Substitutions in an antibody Fv against a Bacillus tetraphosphatase

The target is bis(5'-nucleosyl)-tetraphosphatase (symmetrical) from Bacillus.

Target sequence: MLYKEIYSFSPTGKIENDIKDFLLKYNQKPTYKHSIRVANEARKIAKMFYEDEEKAAIAGYLHDISAIFPNEVRIVVAEEFGIEILEEERKFPMIIHQKLSRVIAKEIFKVHDEETLNAICCHTTLRKHATKMDLVLFVADKIEWDQNGTPPYLVEVKKGLEKSLEHAAFAYISYLWDRKDTLKVLHPWLEDAYWQLKEIVE

Starting Fv, with VH and VL each numbered sequentially: VH: QVQLVQSGAEVKKPGASVKVSCKASGYTFEGYVLHWVRQAPGQGLEWMGYIIPMVDYTKYNEKFKGKATMTSDTSASTAYMELSSLRSDDTAVYYCARLQPTSDDDTAYWGQGTTVTVSS VL: DIVMTQSPSTLSASVGDRVTITCKASQSISDFLAWYQQKPGKAPKLLISDASKLVSGVPSRFSGSGSGTEFTLTISSLQPDDFATYFCQQDLSETVTFGQGTKLEIK

Predicted starting complex, target first:
């Protein structure tokens, strides 16, 4: 197996150290820092909405764990793992990282909780019929974004959190939807999530 | 006992090429990023780029794009760095290095260096 | 690119002195800062990782501190073996950058 070396990684159970060791072997220090921030925000949001704080934190720690694979190789790696690749994902392979991170979380970090794995798998795009955990991670990731400066949607997402997880998620997705002509692709999971959340919050 | 053992010193004429090797032992070669760093005489350390052997991916410092070519042979646990169109200001010691400590291994590992001298 | 600026460039000191070397990053690098010692004709040797974590086998007279943009390496009581060149290195970004070096010379 071309990627068998990642399977030799032995998590100690101290997840912050484990993700540091895993990501830094592949020169991914910014992703490590981002993952810590998202895990902390996910725990905070989970507490606010009476969701499982430790599951949310684990999802945050692991949501971008596939950053060890440069964008240039993600299609090949996903095919090796037997992951279904959508046409939109072939056009913009960055999005595949959510599916790859689910595989690494399950197979390397031994996460078997489907709620956590599903949240990781859609953390960039969300999905139709999103669980509360999906929403917690999605919102945490958009608040603690991995770019410079303050997210342009931050005020509206935080206002949405005063109402519900769905209002917060929709605040972000609406921001993107209003600007969809500027997106490289419109992912079908994100489109499905937009219409479903629109019905819920409006 | 992680070791990085580099090929020997080279003396070259301007316009020639050189290929430096770096053989890794004592760890799983494919499991780590390997960096190349140069040091001109009396000067500081200058990062040239890295290779990810597991996926055969390279990232170059922009200064060395077109000048350096980094490759690896995972079956031989060996990384290579080729410099083309050598100039006198390419005279330096060239190092391979595994820079990142882990919880199991708290240090960095450097090859012994390869001196490349470019003179007419 | 993140620029690493060391000061001083050269430092003269005597055995037994306490010395401090400073490294400034052009943007925050959190604690992703390493210190290296290099002697003539030798590869660099890692002394400190993560700004303050002393590597196994490095003498306890070496210490590091700082986070964000300013970092220091301190040698509490210089020994003859400590006269060398010292480099800081950031590894927060995808690219690696080193400080220009500080040469520690015997007075």
């Amino acid at each position: 197996m071309l990627y068998k070396e990642i399977y030799s990684f032995s998590p100690t159970g101290k997840i912050e150290n484990d993700i540091k060791d895993f990501l830094l072997k592949y020169n991914q220090k910014p992703t490590y820092k981002h993952s810590i921030r998202v895990a902390n925000e996910a725990r905070k949001i989970a507490k606010m909405f009476y969701e499982d704080e430790e599951k949310a934190a684990i999802a945050g720690y692991l949501h971008d764990i596939s950053a060890i694979f440069p964008n240039e190789v993600r299609i090949v790696v996903a095919e090796e793992f037997g992951i279904e690749i959508l046409e939109e994902e072939r056009k913009f392979p960055m999005i595949i990282h959510q599916k790859l991170s689910r595989v690494i979380a399950k197979e390397i970090f031994k996460v078997h909780d489907e709620e956590t794995l599903n949240a990781i798998c859609c953390h960039t795009t969300l999905r139709k019929h999103a669980t509360k955990m999906d929403l917690v991670l999605f919102v945490a990731d958009k608040i603690e974004w991995d770019q410079n400066g303050t997210p342009p949607y931050l005020v509206e997402v935080k206002k949405g959190l005063e109402k519900s997880l769905e209002h917060a998620a929709f605040a972000y997705i609406s921001y993107l939807w209003d600007r969809k002509d500027t997106l490289k692709v419109l992912h079908p999971w994100l489109e499905d999530a937009y219409w479903q959340l629109k019905e819920i919050v409006e | 006992q992680v070791q990085l053992v580099q090929s020997g010193a080279e003396v070259k004429k301007p316009g020639a090429s050189v290929k430096v090797s770096c053989k890794a032992s004592g760890y799983t070669f494919e499991g780590y990023v390997l960096h190349w760093v140069r040091q001109a005489p009396g000067q500081g350390l200058e990062w040239m780029g890295y290779i990810i052997p597991m996926v055969d991916y390279t990232k170059y410092n922009e200064k060395f794009k077109g000048k350096a070519t980094m490759t690896s042979d995972t079956s031989a646990s060996t990384a290579y760095m080729e410099l083309s169109s050598l100039r006198s200001d390419d005279t330096a010691v060239y190092y391979c290095a595994r820079l990142q400590p882990t919880s199991d291994d708290d240090t960095a590992y450097w090859g012994q260096g390869t001196t490349v001298t470019v003179s007419s | 690119d993140i620029v690493m600026t060391q000061s001083p460039s050269t430092l003269s000191a005597s055995v037994g002195d306490r010395v401090t070397i400073t490294c400034k990053a052009s943007q925050s690098i959190s604690d992703f800062l390493a210190w290296y010692q290099q002697k003539p004709g030798k590869a660099p040797k890692l002394l400190i990782s993560d700004a303050s974590k002393l590597v196994s086998g490095v003498p306890s007279r070496f210490s590091g501190s700082g986070s964000g943009t300013e970092f220091t390496l301190t040698i509490s009581s210089l020994q003859p073996d400590d006269f060398a060149t010292y480099f800081c290195q950031q590894d927060l970004s995808e690219t690696v950058t080193f400080g220009q070096g500080t040469k520690l010379e015997i007075k």

Every outcome here is computed from a predicted structure of the complex, and neither structures nor outcomes are measured.

Problem 1. VH Ile52, in CDR-H2, rests against target Tyr26 and Pro70. What happens with histidine in place of Ile52?

Solution. The variant ranks far higher and becomes the parent sequence, on which the next step builds. His52 keeps both contacts and adds a hydrogen bond to the backbone of target Ile68. Elsewhere, VH Glu30 gains a backbone hydrogen bond to target Tyr26, while VL Leu92 loses its packing against target Pro30. Histidine probably suits this spot because its ring can both pack and supply a polar partner for the target's main chain.

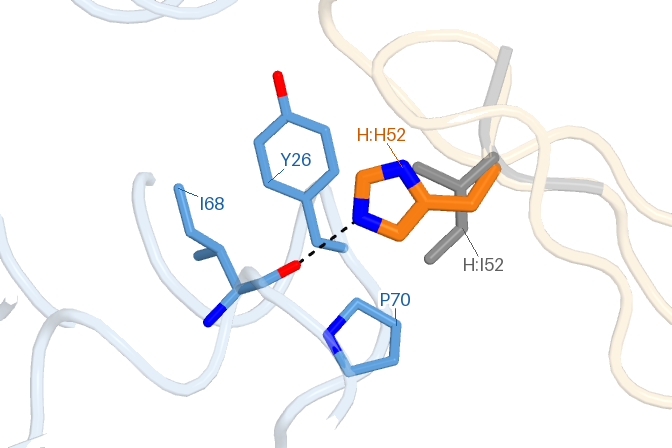
Histidine in place of VH Ile52 near target Tyr26, Ile68 and Pro70, with the old side chain gray, the new one orange and target residues blue. Each close-up shows one of several predicted models, with close polar atoms joined by dashes; the text follows the consensus of the predictions, so the two can differ.

Problem 2. VH His52 touches target Tyr26 and Pro70 and bonds to the Ile68 backbone. How does leucine in place of His52 compare?

Solution. It is expected to reduce affinity greatly, so histidine stays. Leu52 retains only the Tyr26 contact. VH Glu30 and Gly31 lose their backbone hydrogen bonds to target Tyr26, and VH Tyr50 leaves target Asn27, although VL gains contacts with target Pro30 and Lys33. Both leucine and isoleucine fall well short of histidine, which suggests that hydrophobic bulk alone is not enough here.

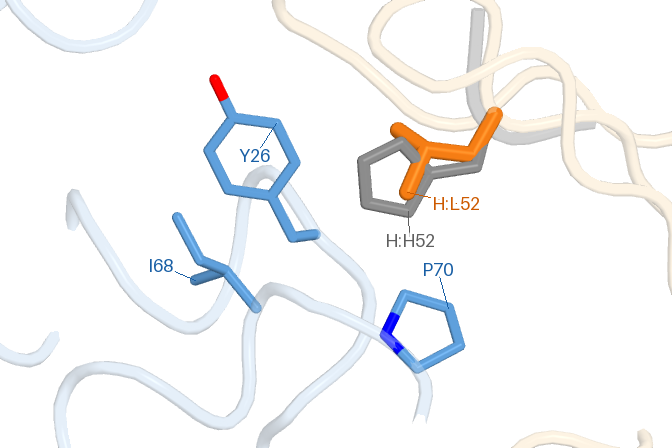
Leucine in place of VH His52, beside target Tyr26, Ile68 and Pro70.

Problem 3. VH Glu30 lies against the like-charged target Glu5 and bonds through its backbone to target Tyr26. VH Val55 contacts target Phe69, Pro70 and Val73. What follows from tyrosine in place of Glu30 and leucine in place of Val55?

Solution. The pair ranks far lower and is dropped. The Fv cannot be placed reliably on the target, so there are no new contacts to interpret. Both side chains grow, making crowding possible, but neither substitution can be blamed individually.

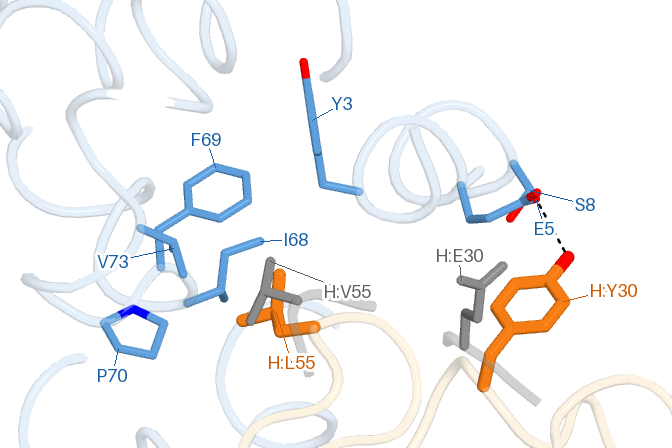
Tyrosine in place of VH Glu30 and leucine in place of VH Val55, with target residues including Glu5, Phe69, Pro70 and Val73.

Problem 4. In the parent sequence, VL Phe32 of CDR-L1 lies against target Tyr32 and Lys33, and VL Asp91 of CDR-L3 touches target Lys29. What is the effect of aspartate in place of Phe32 with glutamate in place of Asp91?

Solution. This step is expected to enhance affinity, and both substitutions enter the parent sequence. Asp32 packs against target Lys29 and forms salt bridges with it and Lys33. Glu91 also pairs with Lys29, and neighbouring VL Asp31 gains a bridge to Lys33. An acidic cluster facing these lysines is the likely benefit, though the share due to each substitution is unknown.

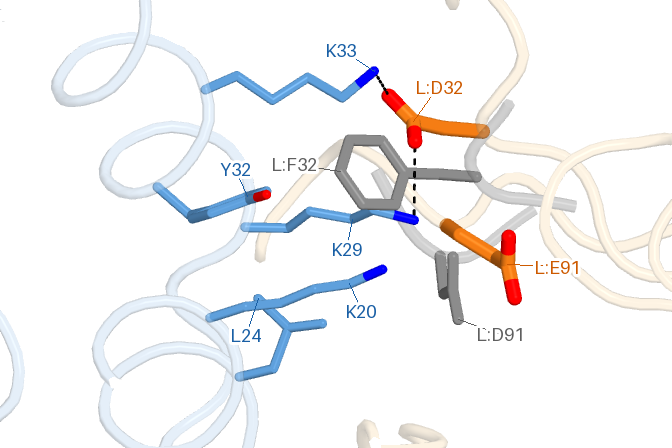
Aspartate in place of VL Phe32 and glutamate in place of VL Asp91, with target residues including Lys29, Tyr32 and Lys33.

Problem 5. VH Tyr50 contacts target Asn27, VH Ser103 in CDR-H3 hydrogen-bonds to target Asp21, and VL Asp32 bridges target Lys29 and Lys33. How does the Fv fare with arginine in place of Tyr50, threonine in place of Ser103 and asparagine in place of Asp32?

Solution. It ranks far lower, and the parent sequence stands. No dependable binding geometry emerges. Removing an acid and adding a base may be unfavorable against a lysine-rich surface, but the extra methyl group at VH 103 could also matter.

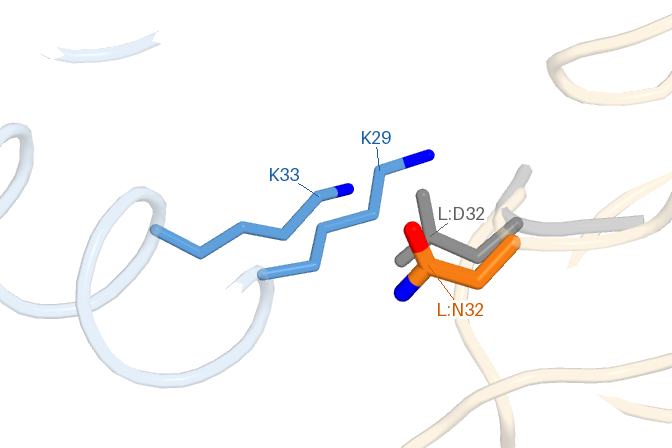
Asparagine in place of VL Asp32, overlaid on the parent's pose near target Lys29 and Lys33.

Problem 6. VL Val96, in CDR-L3, has no consistent contact with the target. What does phenylalanine in place of Val96 do?

Solution. The ranking is essentially unchanged, and valine is retained. The larger ring only grazes target Asn27, apparently too lightly to matter in this setting.

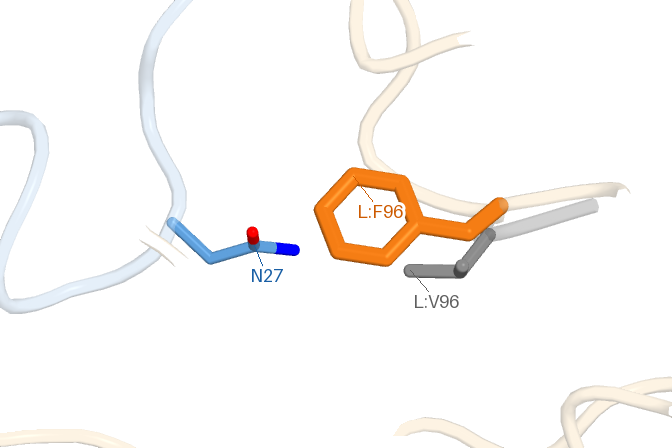
Phenylalanine in place of VL Val96, beside target Asn27.

Problem 7. In CDR-H2, VH Tyr50 sits against target Asn27, and VH Tyr57 against target Pro70 and Glu72. What comes of tryptophan in place of Tyr50 and glycine in place of Tyr57?

Solution. Together they are expected to reduce affinity sharply, and neither is kept. The modelled complex is too uncertain to show contacts. Glycine removes a packing surface and may loosen the loop, while tryptophan may be too large for its site; either could account for the drop.

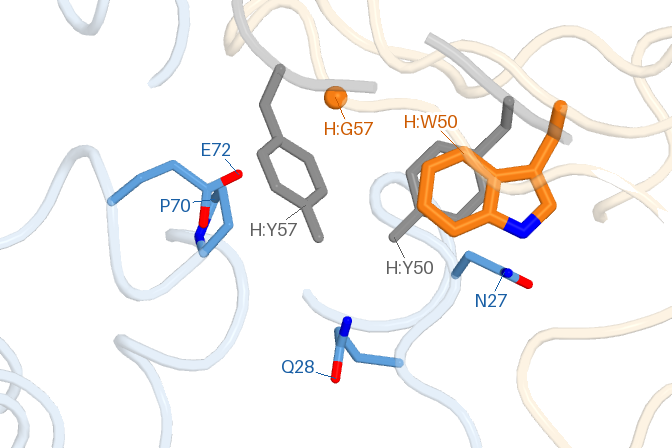
Tryptophan in place of VH Tyr50 and glycine in place of VH Tyr57, with target Asn27, Gln28, Pro70 and Glu72.

Problem 8. VH Glu30 contacts target Glu5 and Tyr26, VH Pro101 brushes target Leu24, and VL Asp32 pairs with target Lys29 and Lys33. Where does a variant rank with arginine in place of Glu30, serine in place of Pro101 and threonine in place of Asp32?

Solution. It ranks about level with the parent sequence and is not adopted. Arg30 keeps the backbone bond to Tyr26 and adds a salt bridge with Glu5, while Ser101 still only skims Leu24. Thr32 touches both lysines but has no charge to pair with them. A gain on VH may offset a loss on VL, or each change may simply matter little.

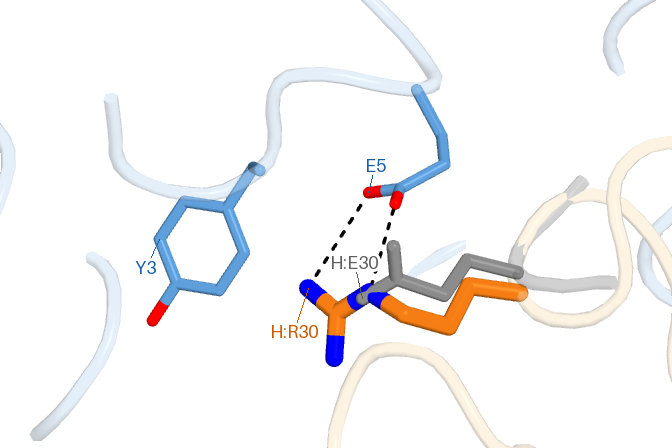
Arginine in place of VH Glu30, near target Tyr3 and Glu5.

Problem 9. VH Tyr57 packs against target Pro70 and Glu72, while VL Leu92 lightly touches target Lys29 and Pro30. What happens with aspartate in place of Tyr57 and glutamate in place of Leu92?

Solution. The variant ranks far lower and is set aside. Asp57 still reaches Pro70 but brings a negative charge close to Glu72, and Glu92 makes no lasting target contact. Repulsion and the lost ring at VH 57 are a plausible explanation, although the VL substitution may contribute.

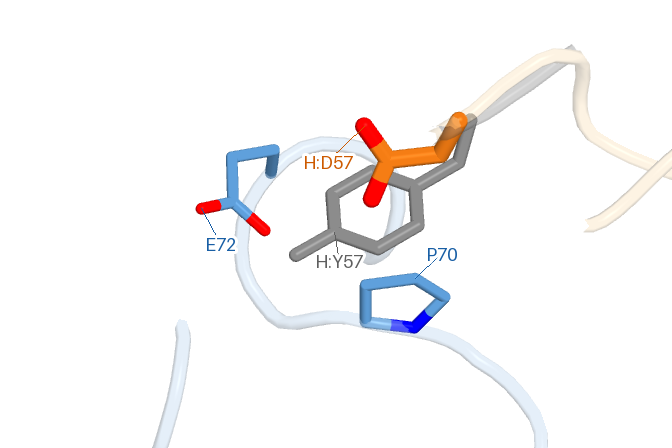
Aspartate in place of VH Tyr57, beside target Pro70 and Glu72.

Problem 10. In CDR-H1, VH Thr28 touches target Glu5, and VH Val33 lies against target Tyr26 while sharing a main-chain hydrogen bond with target Lys25. VL Asp50, in CDR-L2, bridges target Lys20 and Lys29. What results from histidine in place of Thr28, aspartate in place of Val33 and glutamine in place of Asp50?

Solution. This combination is expected to reduce affinity greatly, leaving the parent sequence as it is. The prediction yields no trustworthy arrangement of the partners. Placing a charge at a packing position and neutralizing a partner of two lysines could each be costly, but this step does not separate the three substitutions.

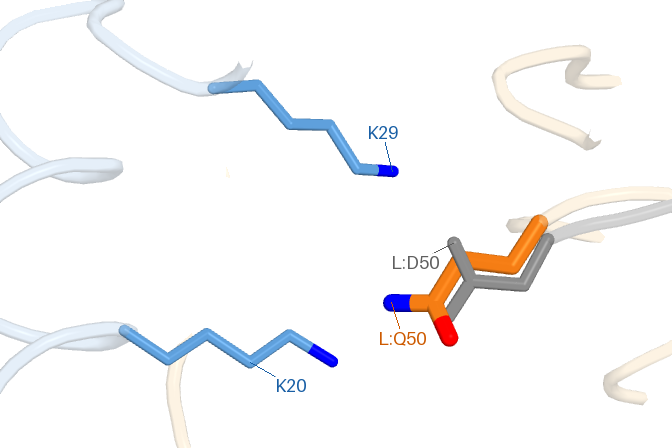
Glutamine in place of VL Asp50, overlaid on the parent's pose near target Lys20 and Lys29.

Problem 11. VH Thr28 rests on target Glu5. VL Glu94 makes a backbone hydrogen bond to target Asn27 and also bonds to target Gln28. How do serine in place of Thr28 and aspartate in place of Glu94 compare?

Solution. Predicted affinity hardly moves, and the pair is not carried forward. Ser28 hydrogen-bonds to Glu5, while the shorter Asp94 keeps the Asn27 bond but loses Gln28. The bond gained may roughly balance the bond lost.

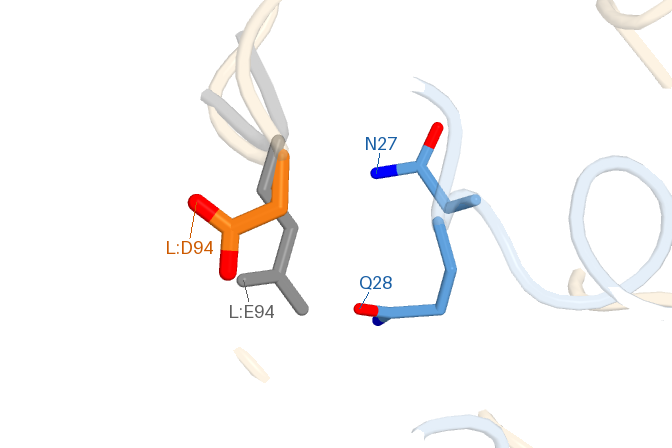
Aspartate in place of VL Glu94, with target Asn27 and Gln28.

Problem 12. VL Leu92 makes glancing contact with target Lys29 and Pro30. What is the effect of tyrosine in place of Leu92?

Solution. The two rank about equally, so leucine remains. Tyr92 only brushes target Pro30 and Asn148, suggesting a peripheral position where a larger side chain finds little to hold.

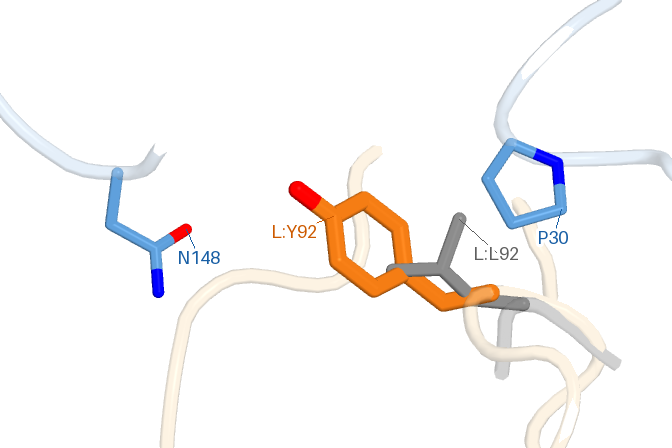
Tyrosine in place of VL Leu92, near target Pro30 and Asn148.

Problem 13. VH Thr28 touches target Glu5, VL Glu91 pairs with target Lys29, and VL Val96 has no regular target partner. What follows from serine in place of Thr28, aspartate in place of Glu91 and phenylalanine in place of Val96?

Solution. The variant ranks higher, and all three substitutions join the parent sequence. Ser28 hydrogen-bonds to Glu5, Asp91 restores the starting residue while keeping the Lys29 salt bridge, and Phe96 now settles against target Asn27. Phe96 alone makes no clear difference in step 6, nor does Ser28 with VL Asp94 in step 11. Small effects may add up here, or the shorter acid may help CDR-L3 seat itself, but no single substitution can take the credit.

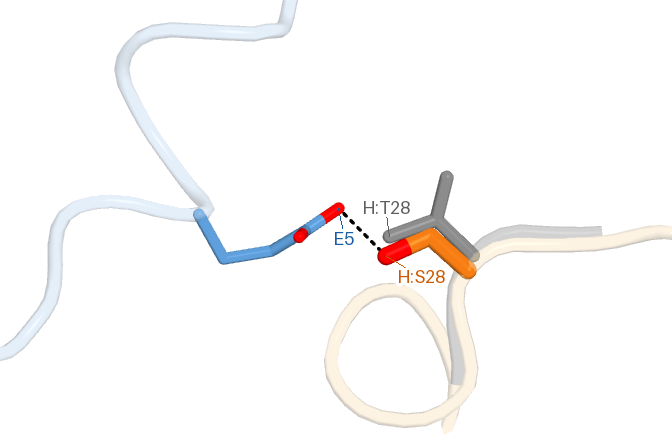
Serine in place of VH Thr28, beside target Glu5.

Problem 14. VH Val33 bonds to the main chain of target Lys25 and contacts target Tyr26, while VH Tyr57 lies on target Pro70 and Glu72. How does the Fv fare with isoleucine in place of Val33 and leucine in place of Tyr57?

Solution. It ranks lower, and both substitutions are discarded. The old contacts at these positions persist, with Ile33 also reaching target Asn27 and Leu57 reaching target Val73. However, VL Glu94 loses its hydrogen bond to target Gln28. That loss may contribute, but the contacts do not clearly explain the result.

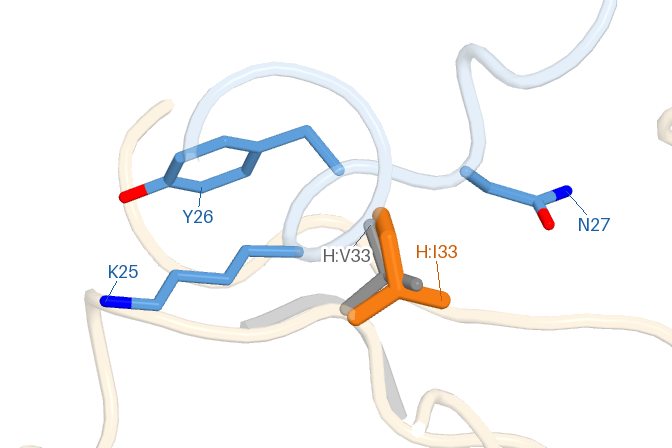
Isoleucine in place of VH Val33, with target Lys25, Tyr26 and Asn27.

Problem 15. VH Glu30 sits against the negative charge of target Glu5 and bonds through its backbone to target Tyr26. VH Tyr57 contacts target Pro70 and Glu72. What happens with leucine in place of Glu30 and arginine in place of Tyr57?

Solution. Affinity is expected to stay about the same, and the parent sequence is kept. Leu30 preserves both contacts without the charge repulsion. Arg57 lies against target Pro70 and Val73 but forms no salt bridge with Glu72, which may be why a positive charge brings no evident benefit.

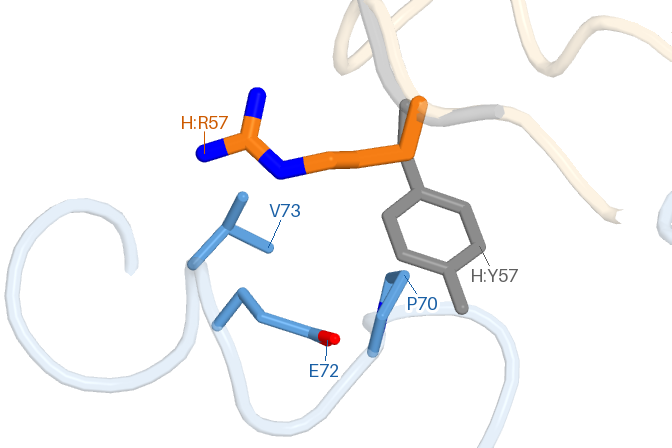
Arginine in place of VH Tyr57, near target Pro70, Glu72 and Val73.

The best design overall comes from step 13 and ranks far higher than the start. It has serine in place of Thr28 and histidine in place of Ile52 on VH, with aspartate in place of Phe32 and phenylalanine in place of Val96 on VL.

Final sequence: VH: QVQLVQSGAEVKKPGASVKVSCKASGYSFEGYVLHWVRQAPGQGLEWMGYIHPMVDYTKYNEKFKGKATMTSDTSASTAYMELSSLRSDDTAVYYCARLQPTSDDDTAYWGQGTTVTVSS VL: DIVMTQSPSTLSASVGDRVTITCKASQSISDDLAWYQQKPGKAPKLLISDASKLVSGVPSRFSGSGSGTEFTLTISSLQPDDFATYFCQQDLSETFTFGQGTKLEIK

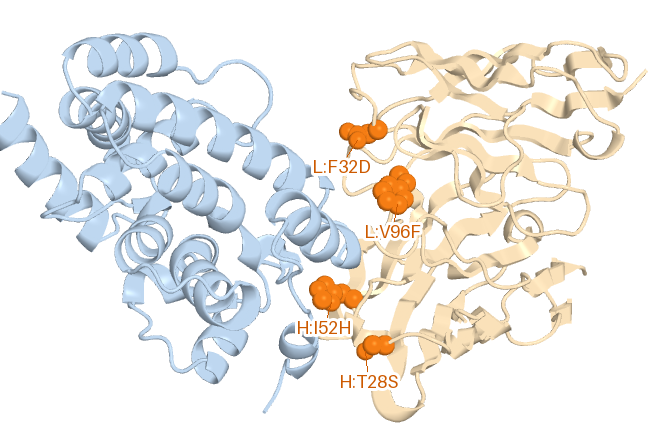
The whole final complex, with the target pale blue, the binder pale orange and side chains that differ from the start shown as orange spheres.

The predictions favor a binder whose VH covers target Tyr26 and the stretch from Ile68 to Val73. The clearest preference is histidine at VH 52, which combines packing with a hydrogen bond to the target backbone. VH Met54 and Val55 supply hydrophobic contact around it, flanked by the rings of Tyr50 and Tyr57. Backbone bonds from VH 30, 31 and 33 hold target Lys25 and Tyr26, while the small hydroxyl side chains of VH Ser28 and Ser103 meet target Glu5 and Asp21.

On VL, the predictions favor acids facing the target's lysines: aspartates at 31, 32, 50 and 91 engage Lys20, Lys29 and Lys33. VL Glu94 bonds to target Asn27 and Gln28, and VL Phe96 adds packing at Asn27, though it appears in an improved design only alongside other changes.

The predictions disfavor leucine or isoleucine at VH 52. Less certainly, because the evidence comes from combined substitutions, they disfavor glycine or aspartate at VH 57, replacement of VH Val33 or Tyr50, and loss of the charge on VL Asp50. Extra bulk at VL 92 brings no predicted gain, and touching more target residues does not by itself make a design rank higher.